# Editing a nanobody against a TusA family sulfurtransferase

The target, a sulfurtransferase TusA family protein from Paracoccaceae: MLYDHHLDVKGALCPIPVIKAKKVLAKMSNGQRLLVETSDPVAQLDIPHMCQQFGFTLLEVEEVGGGHTFLVQK

The starting binder, a nanobody (VHH): EVQLQASGGGLVQAGGSLRLSCAASRSSFPIIYSGWYRQAPGKQRELVASILILGSTYYPDSVKGRFAISRDNAENTVYLQMNSLKPEDTAVYYCNTLLSGRRLFWGQGTQVTVSS

Computed backbone of the complex, before any changes:
Amino acid sequence: MLYDHHLDVKGALCPIPVIKAKKVLAKMSNGQRLLVETSDPVAQLDIPHMCQQFGFTLLEVEEVGGGHTFLVQK
Amino acid sequence: EVQLQASGGGLVQAGGSLRLSCAASRSSFPIIYSGWYRQAPGKQRELVASILILGSTYYPDSVKGRFAISRDNAENTVYLQMNSLKPEDTAVYYCNTLLSGRRLFWGQGTQVTVSS
């Protein structure tokens, strides 16, 4: 699926992936999409929680190389 | 392979209620996140409710107080109770579910039509 912004946080552990994702999303326009690449298994809890906290849409989650990618729409 | 089946749509008069169900088949993995979305013709798909693994819920202002999401973990089923329905709630409703360690699965849509 297409995205407007990309954030690679593979290798980063909680809370870094969410902190960085929040910073990127804060600067994005409404309706834009961010692809977040993670390897920390805790991201499966943290990214959906962030989406709920801010009302973002969780469009895709895929398993990639032992981690997950998240497609989030503002 | 997980399949989501959304059901419970139909035709209802304004002020009425409907309950949608989204059942996940063949799963032993816990539900981390489930969401209900709607899409009217010519509009973007919008989130109308979500529920997290520990039970925290979210609703946008357009449906808050009228819609309630709930979950039955034993049956791997997520519900959307829709009360005080308005013609502007008319849309195809979709569910998605993130299972622990898996990908996000999307269900087929179910049509909700609210007549005035």
């Amino acid at each position: 699926m297409l995205y407007d912004h990309h954030l690679d946080v593979k290798g980063a552990l909680c809370p870094i992936p969410v902190i960085k994702a929040k910073k990127v999303l804060a600067k994005m326009s409404n309706g834009q999409r961010l692809l977040v690449e993670t390897s920390d298994p805790v991201a499966q809890l943290d990214i959906p929680h962030m989406c709920q906290q801010f009302g973002f849409t969780l469009l895709e989650v895929e398993e990639v190389g032992g981690g997950h990618t998240f497609l989030v729409q503002k | 392979e997980v399949q989501l089946q959304a059901s419970g749509g139909g035709l209802v008069q304004a002020g009425g209620s409907l309950r949608l169900s989204c059942a996940a088949s063949r799963s032993s993995f816990p539900i981390i996140y489930s969401g209900w979305y709607r899409q009217a013709p010519g509009k973007q798909r919008e989130l109308v409710a979500s529920i997290l693994i520990l039970g925290s819920t979210y609703y946008p202002d357009s449906v808050k107080g009228r819609f309630a999401i709930s979950r039955d973990n034993a049956e791997n089923t997520v519900y959307l109770q829709m009360n005080s329905l308005k013609p502007e709630d008319t849309a195809v409703y979709y569910c998605n579910t993130l299972l622990s360690g898996r990908r996000l699965f999307w269900g087929q849509g179910t049509q909700v039509t609210v007549s005035s």

The target site had a helical side, including Gln44, Leu45, Pro48, His49 and Gln52, and a strand running from Thr57 to Glu63. The binder's CDR1 and CDR2 loops lay mainly against the helix, while CDR3 and nearby framework residues met the strand. Residues are numbered sequentially along each chain, not by an antibody scheme.

Every structure and every verdict on binding here was computed, not measured. Each mutant was built from the best design so far, called the current lead, and compared with it.

## Ile53→Ser and Gly101→Asn

Combining Ile53→Ser in CDR2 with Gly101→Asn in CDR3 gave a large predicted loss. Ile53 had only grazed target Leu45, while the Gly101 backbone had hydrogen-bonded to target Gln44. The mutant could not be placed reliably, so its contacts were unknown. Glycine permits turns that other residues find awkward, which may have mattered here. The starting design remained the current lead.

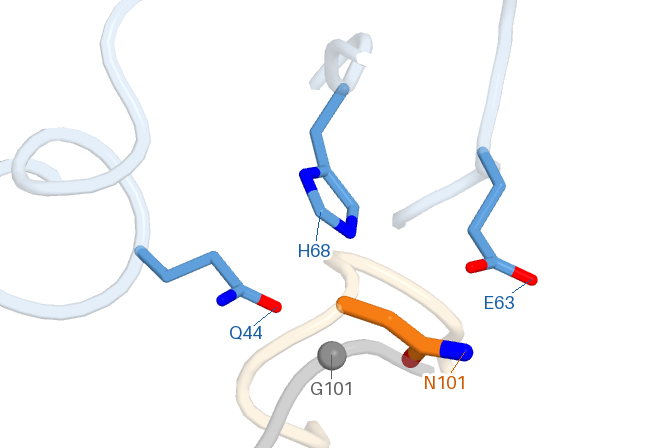
Gly101→Asn laid onto the earlier pose near target Gln44, Glu63 and His68, with the old residue gray, the new one orange and the target's residues blue. The close-ups each come from a single predicted structure, whose polar contacts are dashed; the text counts only contacts that most of the models share.

## Ile32→Ser and Tyr58→Leu

A large predicted loss followed Ile32→Ser in CDR1 and Tyr58→Leu in CDR2. Ile32 had rested against target Gln44 and Leu45, which the small, polar serine hardly reached. Leu58 kept the tyrosine's contact with target Gln52 but not with Gly55. Both edits thinned the packing, and neither was kept.

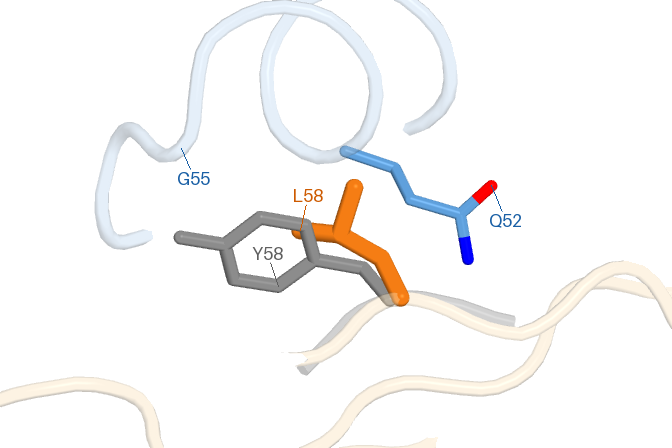
Tyr58→Leu beside target Gln52 and Gly55.

## Ile32→Gln and Leu104→Trp

The mutant carrying Ile32→Gln and, in CDR3, Leu104→Trp was dropped after a large predicted loss. Leu104 had lain along target Leu58 through Val61, pairing its backbone with that of Val61. No dependable pose emerged. Tryptophan may have been too bulky for the strand, or glutamine too polar beside target Leu45.

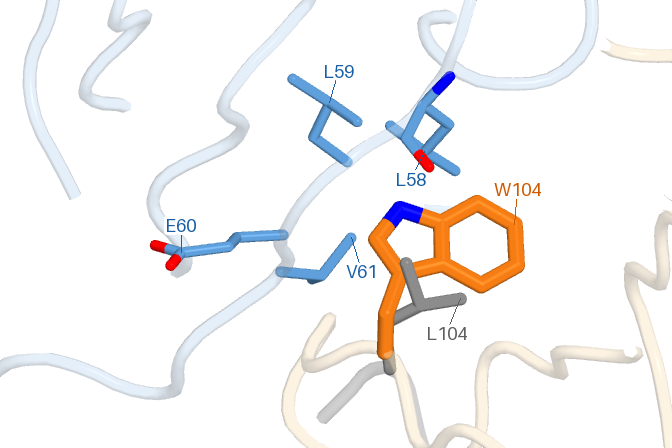
Leu104→Trp laid onto the earlier pose, with target Leu58, Leu59, Glu60 and Val61.

## Ser100→Leu and Arg102→Leu

Two CDR3 edits, Ser100→Leu and Arg102→Leu, produced a predicted gain. Position 100 only brushed target Gln44, before and after. Arg102 had made glancing contacts with target Gln44, Val61, Glu63 and His68, whereas Leu102 formed a backbone hydrogen bond to His68. In the framework, binder Tyr37 gained a hydrogen bond to the backbone of target Leu58, and the binder's own Gln44 gained one to the backbone of target Gly31.

None of these bonds used a leucine side chain, so the pair may have helped by changing how the loop sat. This mutant became the current lead.

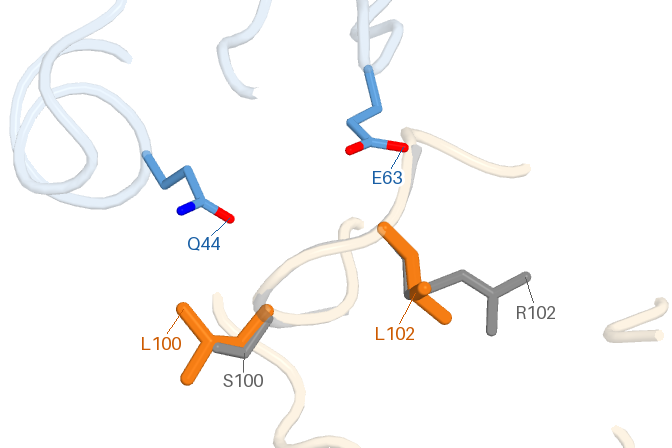
Arg102→Leu and Ser100→Leu near target Gln44 and Glu63.

## Leu52→Ile and Gly101→Thr

With Leu52→Ile in CDR2 and Gly101→Thr, the predicted loss was large, and the current lead stood. Leu52 had covered target Pro48, His49 and Gln52; isoleucine, which branches nearer the backbone, reached only Gln52. Thr101 lost the bond to target Gln44. Binder Ile32 also left target Gln44 and Leu45, and binder Tyr33 moved from target Pro48 to Gln52, suggesting a slip along the helix.

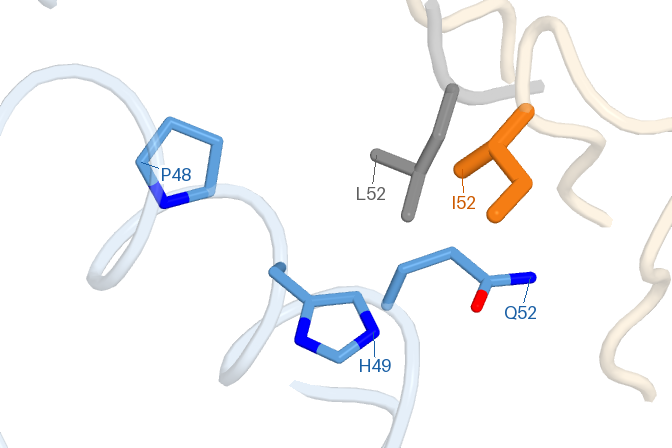
Leu52→Ile beside target Pro48, His49 and Gln52.

## Tyr33→Trp and Arg103→Ser

Tyr33→Trp in CDR1, paired with Arg103→Ser in CDR3, brought a steep predicted loss. Tyr33 had bridged helix and strand through target Pro48 and Leu58. Tryptophan instead lay against Leu58 and Val61 and hydrogen-bonded to the Leu58 backbone. Position 103 traded packing against target Glu62 for a hydrogen bond to Glu63. These new bonds belonged to a different overall pose and apparently did not repay what was given up. Both edits were discarded.

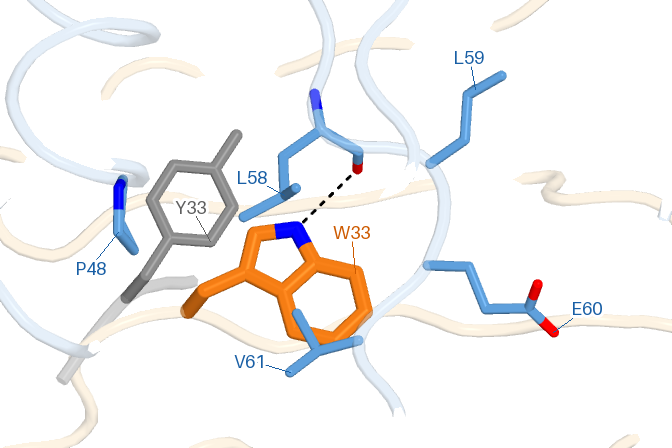
Tyr33→Trp with target Pro48 and Leu58 through Val61.

## Ser56→Arg and Leu104→Trp

Introducing Ser56→Arg in CDR2 alongside Leu104→Trp led to a large predicted loss. Ser56 had held target Gln52 through both backbone and side-chain hydrogen bonds, and Leu104 had lined the strand. Crowding at either spot was plausible, but the modelled placement was too uncertain to show it. The current lead was unchanged.

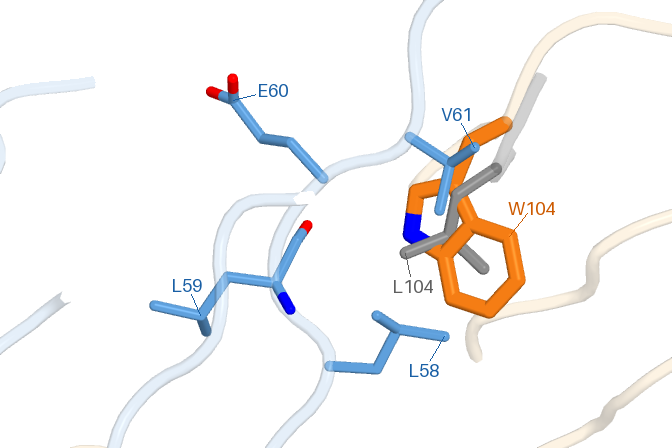
Leu104→Trp superimposed on the earlier pose, beside target Leu58 through Val61.

## Leu100→Ser and Gly101→Asn

The reversion Leu100→Ser, together with Gly101→Asn, was rejected with a large predicted loss. Neither new residue kept a stable contact, so the backbone bond to target Gln44 disappeared. Binder Ile32 again left the helix, and Tyr33 shifted from target Pro48 to Gln52. The same movement had accompanied Thr101, implicating the glycine's replacement without isolating it.

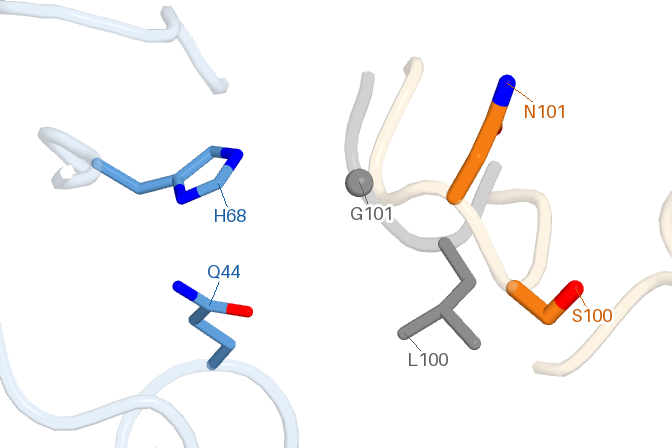
Gly101→Asn and Leu100→Ser near target Gln44 and His68.

## Ser56→Gly and Gly101→Ser

For Ser56→Gly with Gly101→Ser, the result was a heavy predicted loss. Gly56 retained the backbone bond to target Gln52 but had no hydroxyl for the second bond. Ser101 let go of target Gln44, and binder Ile32 and Tyr33 shifted as before. Even a small side chain at 101 seemed disruptive. Neither edit went forward.

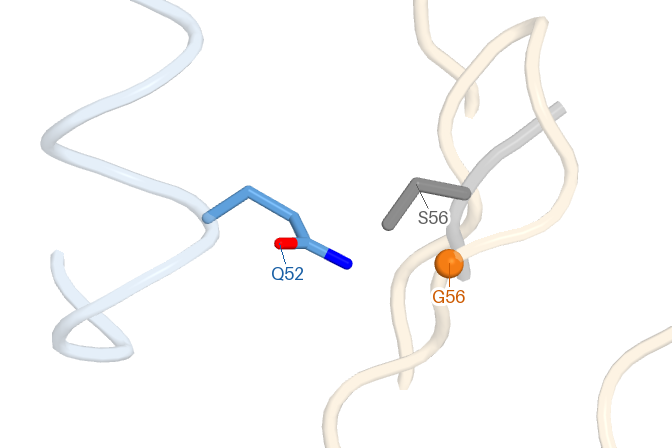
Ser56→Gly beside target Gln52.

## Ile32→Thr and Ile51→Asn

A large predicted loss ruled out Ile32→Thr combined with Ile51→Asn in CDR2. Thr32 still met target Leu45 but no longer Gln44, while position 51 remained marginal to target Gln52. The framework hydrogen bonds to target Leu58 and Gly31 vanished. Position 51 usually faces a nanobody's core, so a polar residue there may have acted through the fold.

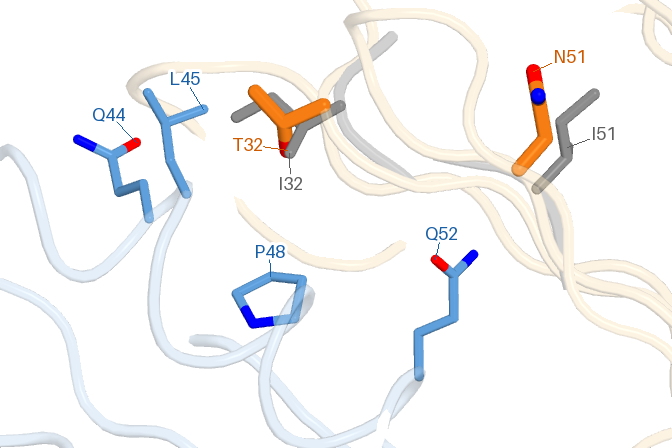
Ile32→Thr and Ile51→Asn with target Gln44, Leu45, Pro48 and Gln52.

## Leu52→Glu and Gly101→Ile

Leu52→Glu and Gly101→Ile together incurred a large predicted loss and were set aside. Glu52 kept target Gln52 but lost Pro48 and His49, consistent with a carboxylate being a poor partner for a proline ring. Ile101 made no lasting contact. Binder Tyr33 left both target Pro48 and Leu58 for Gln52, giving up its bridge across the site.

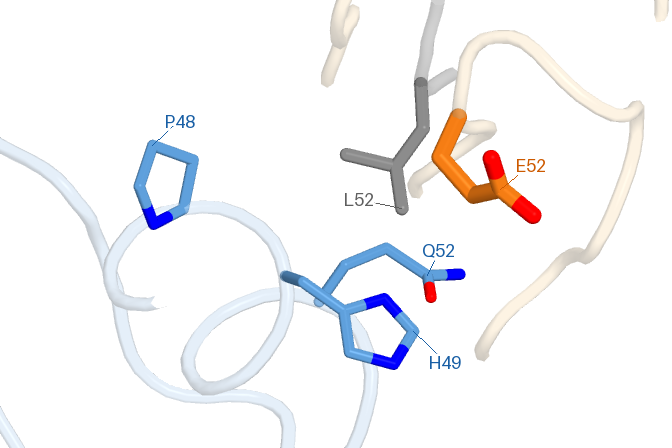
Leu52→Glu beside target Pro48, His49 and Gln52.

## Asn96→Arg and Leu98→Phe

The CDR3 pair Asn96→Arg and Leu98→Phe showed a large predicted loss. Asn96 had hydrogen-bonded to the backbone of target Leu58, and Leu98 had leaned on target Val61. The larger replacements may have overfilled the space against the strand, though there was no trustworthy pose to confirm this. The current lead stayed.

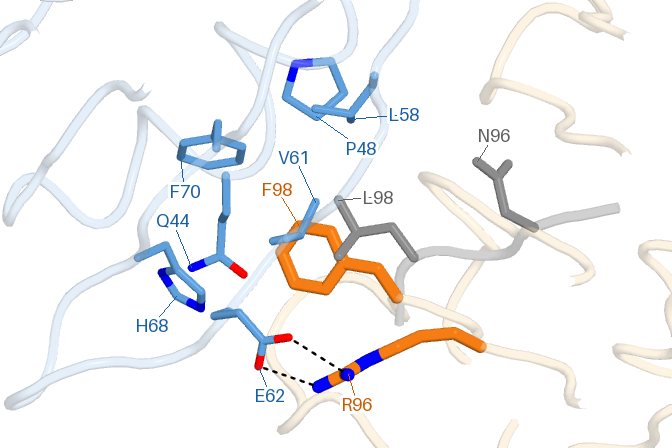
Leu98→Phe and Asn96→Arg with target Gln44, Pro48, Leu58, Val61, Glu62, His68 and Phe70.

## Ser34→Glu and Tyr58→Gly

A predicted gain came from Ser34→Glu in CDR1 with Tyr58→Gly. Position 34 had no consistent target contact in either form. Gly58 gave up the tyrosine's packing against target Gln52 and Gly55, leaving only a faint touch on Gln52. Elsewhere, binder Asn96 lost its bond to target Leu58, but binder Tyr37 now pressed against that leucine, and binder Gln44 gained packing and a hydrogen bond with target Gln73.

Removing the ring may have let the framework settle closer, although Glu34 could also have acted indirectly. Both edits entered the current lead, joining Leu100 and Leu102.

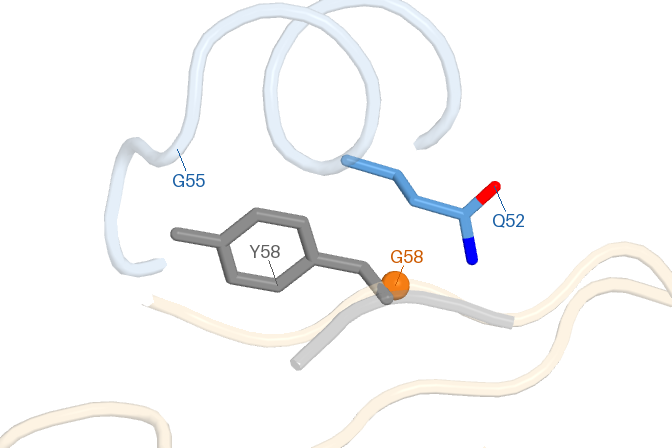
Tyr58→Gly beside target Gln52 and Gly55.

## Ser56→Ile and Leu104→Tyr

Adding Ser56→Ile and Leu104→Tyr caused a large predicted loss. Ile56 kept only the backbone bond to target Gln52. Tyr104 preserved the leucine's strand contacts and added a hydrogen bond to the backbone of target Leu58. However, the framework lost packing against target Leu58 and Gly31, and binder Leu47 lost its backbone bond to target Thr57. The extra local bond seemed outweighed, and the mutant was dropped.

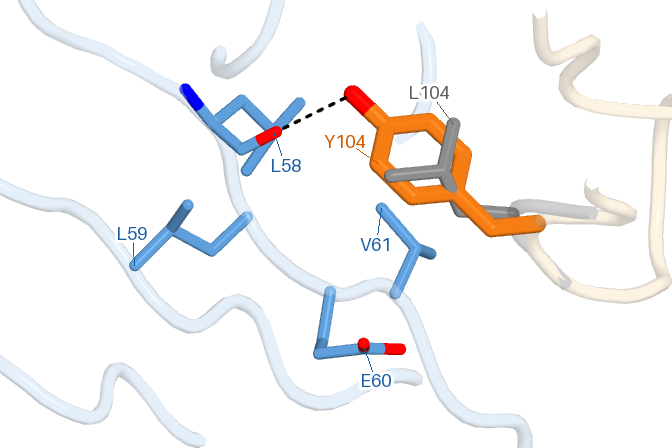
Leu104→Tyr along target Leu58 through Val61.

## Ser56→Lys and Leu98→Glu

The predicted loss from Ser56→Lys and Leu98→Glu was large, so neither was retained. Lysine removed the hydroxyl that had bonded to target Gln52, and glutamate put a charge where leucine had met nonpolar target Val61. Either could have hurt, but the new contacts could not be modelled with confidence.

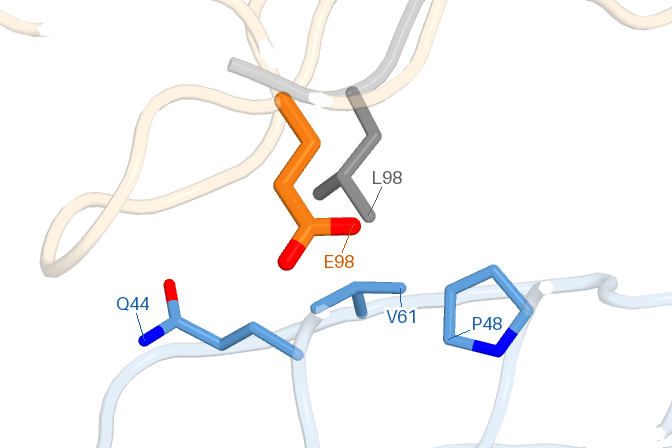
Leu98→Glu near target Gln44, Pro48 and Val61.

## Gly58→Phe and Gly101→Lys

Gly58→Phe with Gly101→Lys yielded a large predicted loss, leaving the current lead in place. Phe58 restored packing against target Gln52 and Gly55, and Lys101 kept the backbone bond to target Gln44, so the local contacts did not explain the outcome. The cost may have lain elsewhere: binder Tyr37, Leu47 and Leu52 lost packing against target Leu58, Thr57 and Pro48, respectively.

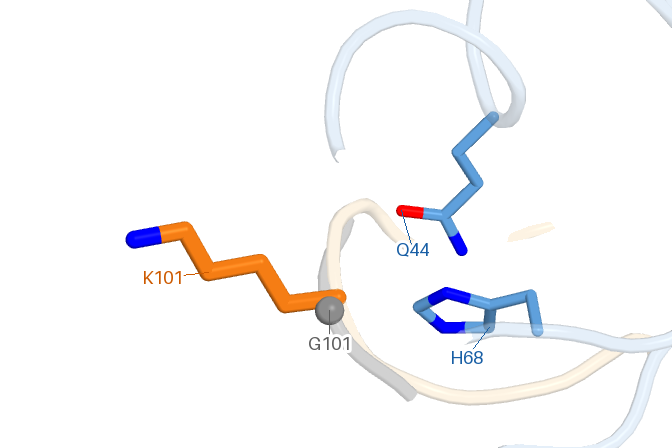
Gly101→Lys near target Gln44 and His68.

## The resulting design

The best design overall carried Ser34→Glu, Tyr58→Gly, Ser100→Leu and Arg102→Leu. It showed a large predicted gain over the start, with a confidently modelled interface.

Its sequence: EVQLQASGGGLVQAGGSLRLSCAASRSSFPIIYEGWYRQAPGKQRELVASILILGSTGYPDSVKGRFAISRDNAENTVYLQMNSLKPEDTAVYYCNTLLLGLRLFWGQGTQVTVSS

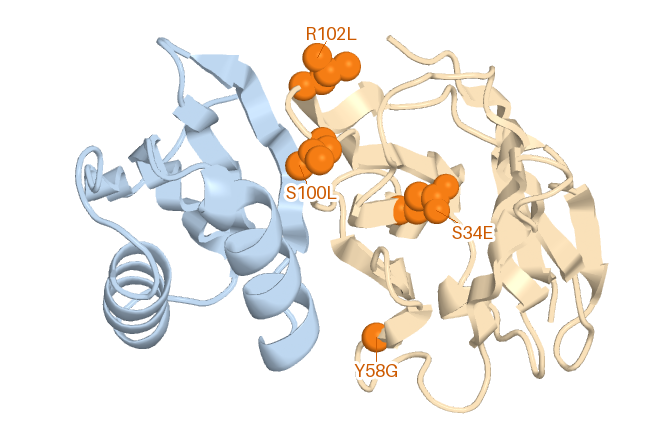
The whole final complex, with the target pale blue, the binder pale orange and side chains that differ from the start as orange spheres.

## What this target wants from a binder

Against the helix, the predictions favored nonpolar binder Ile32 and Leu52, aromatic Tyr33 spanning target Pro48 and Leu58, and the small hydroxyls of binder Ser50 and Ser56 bonding to target Gln52. Along the strand, they favored medium-sized hydrophobic side chains at binder Leu98 and Leu104, backbone pairing with target Val61, and hydrogen bonds from binder Tyr37 and Trp106 to the target backbone.

Both predicted gains, Leu100 with Leu102 and Glu34 with Gly58, coincided with added framework contacts from binder Tyr37 and Gln44. Because edits came in pairs, preferences at single positions remain inferences. With that caution, the predictions favored keeping binder Gly101 and Ser56, and avoiding polar residues at 32, larger rings at 33 or 104, and charge or extra bulk at 98. They also argued against adding a local contact at the expense of the framework's fit.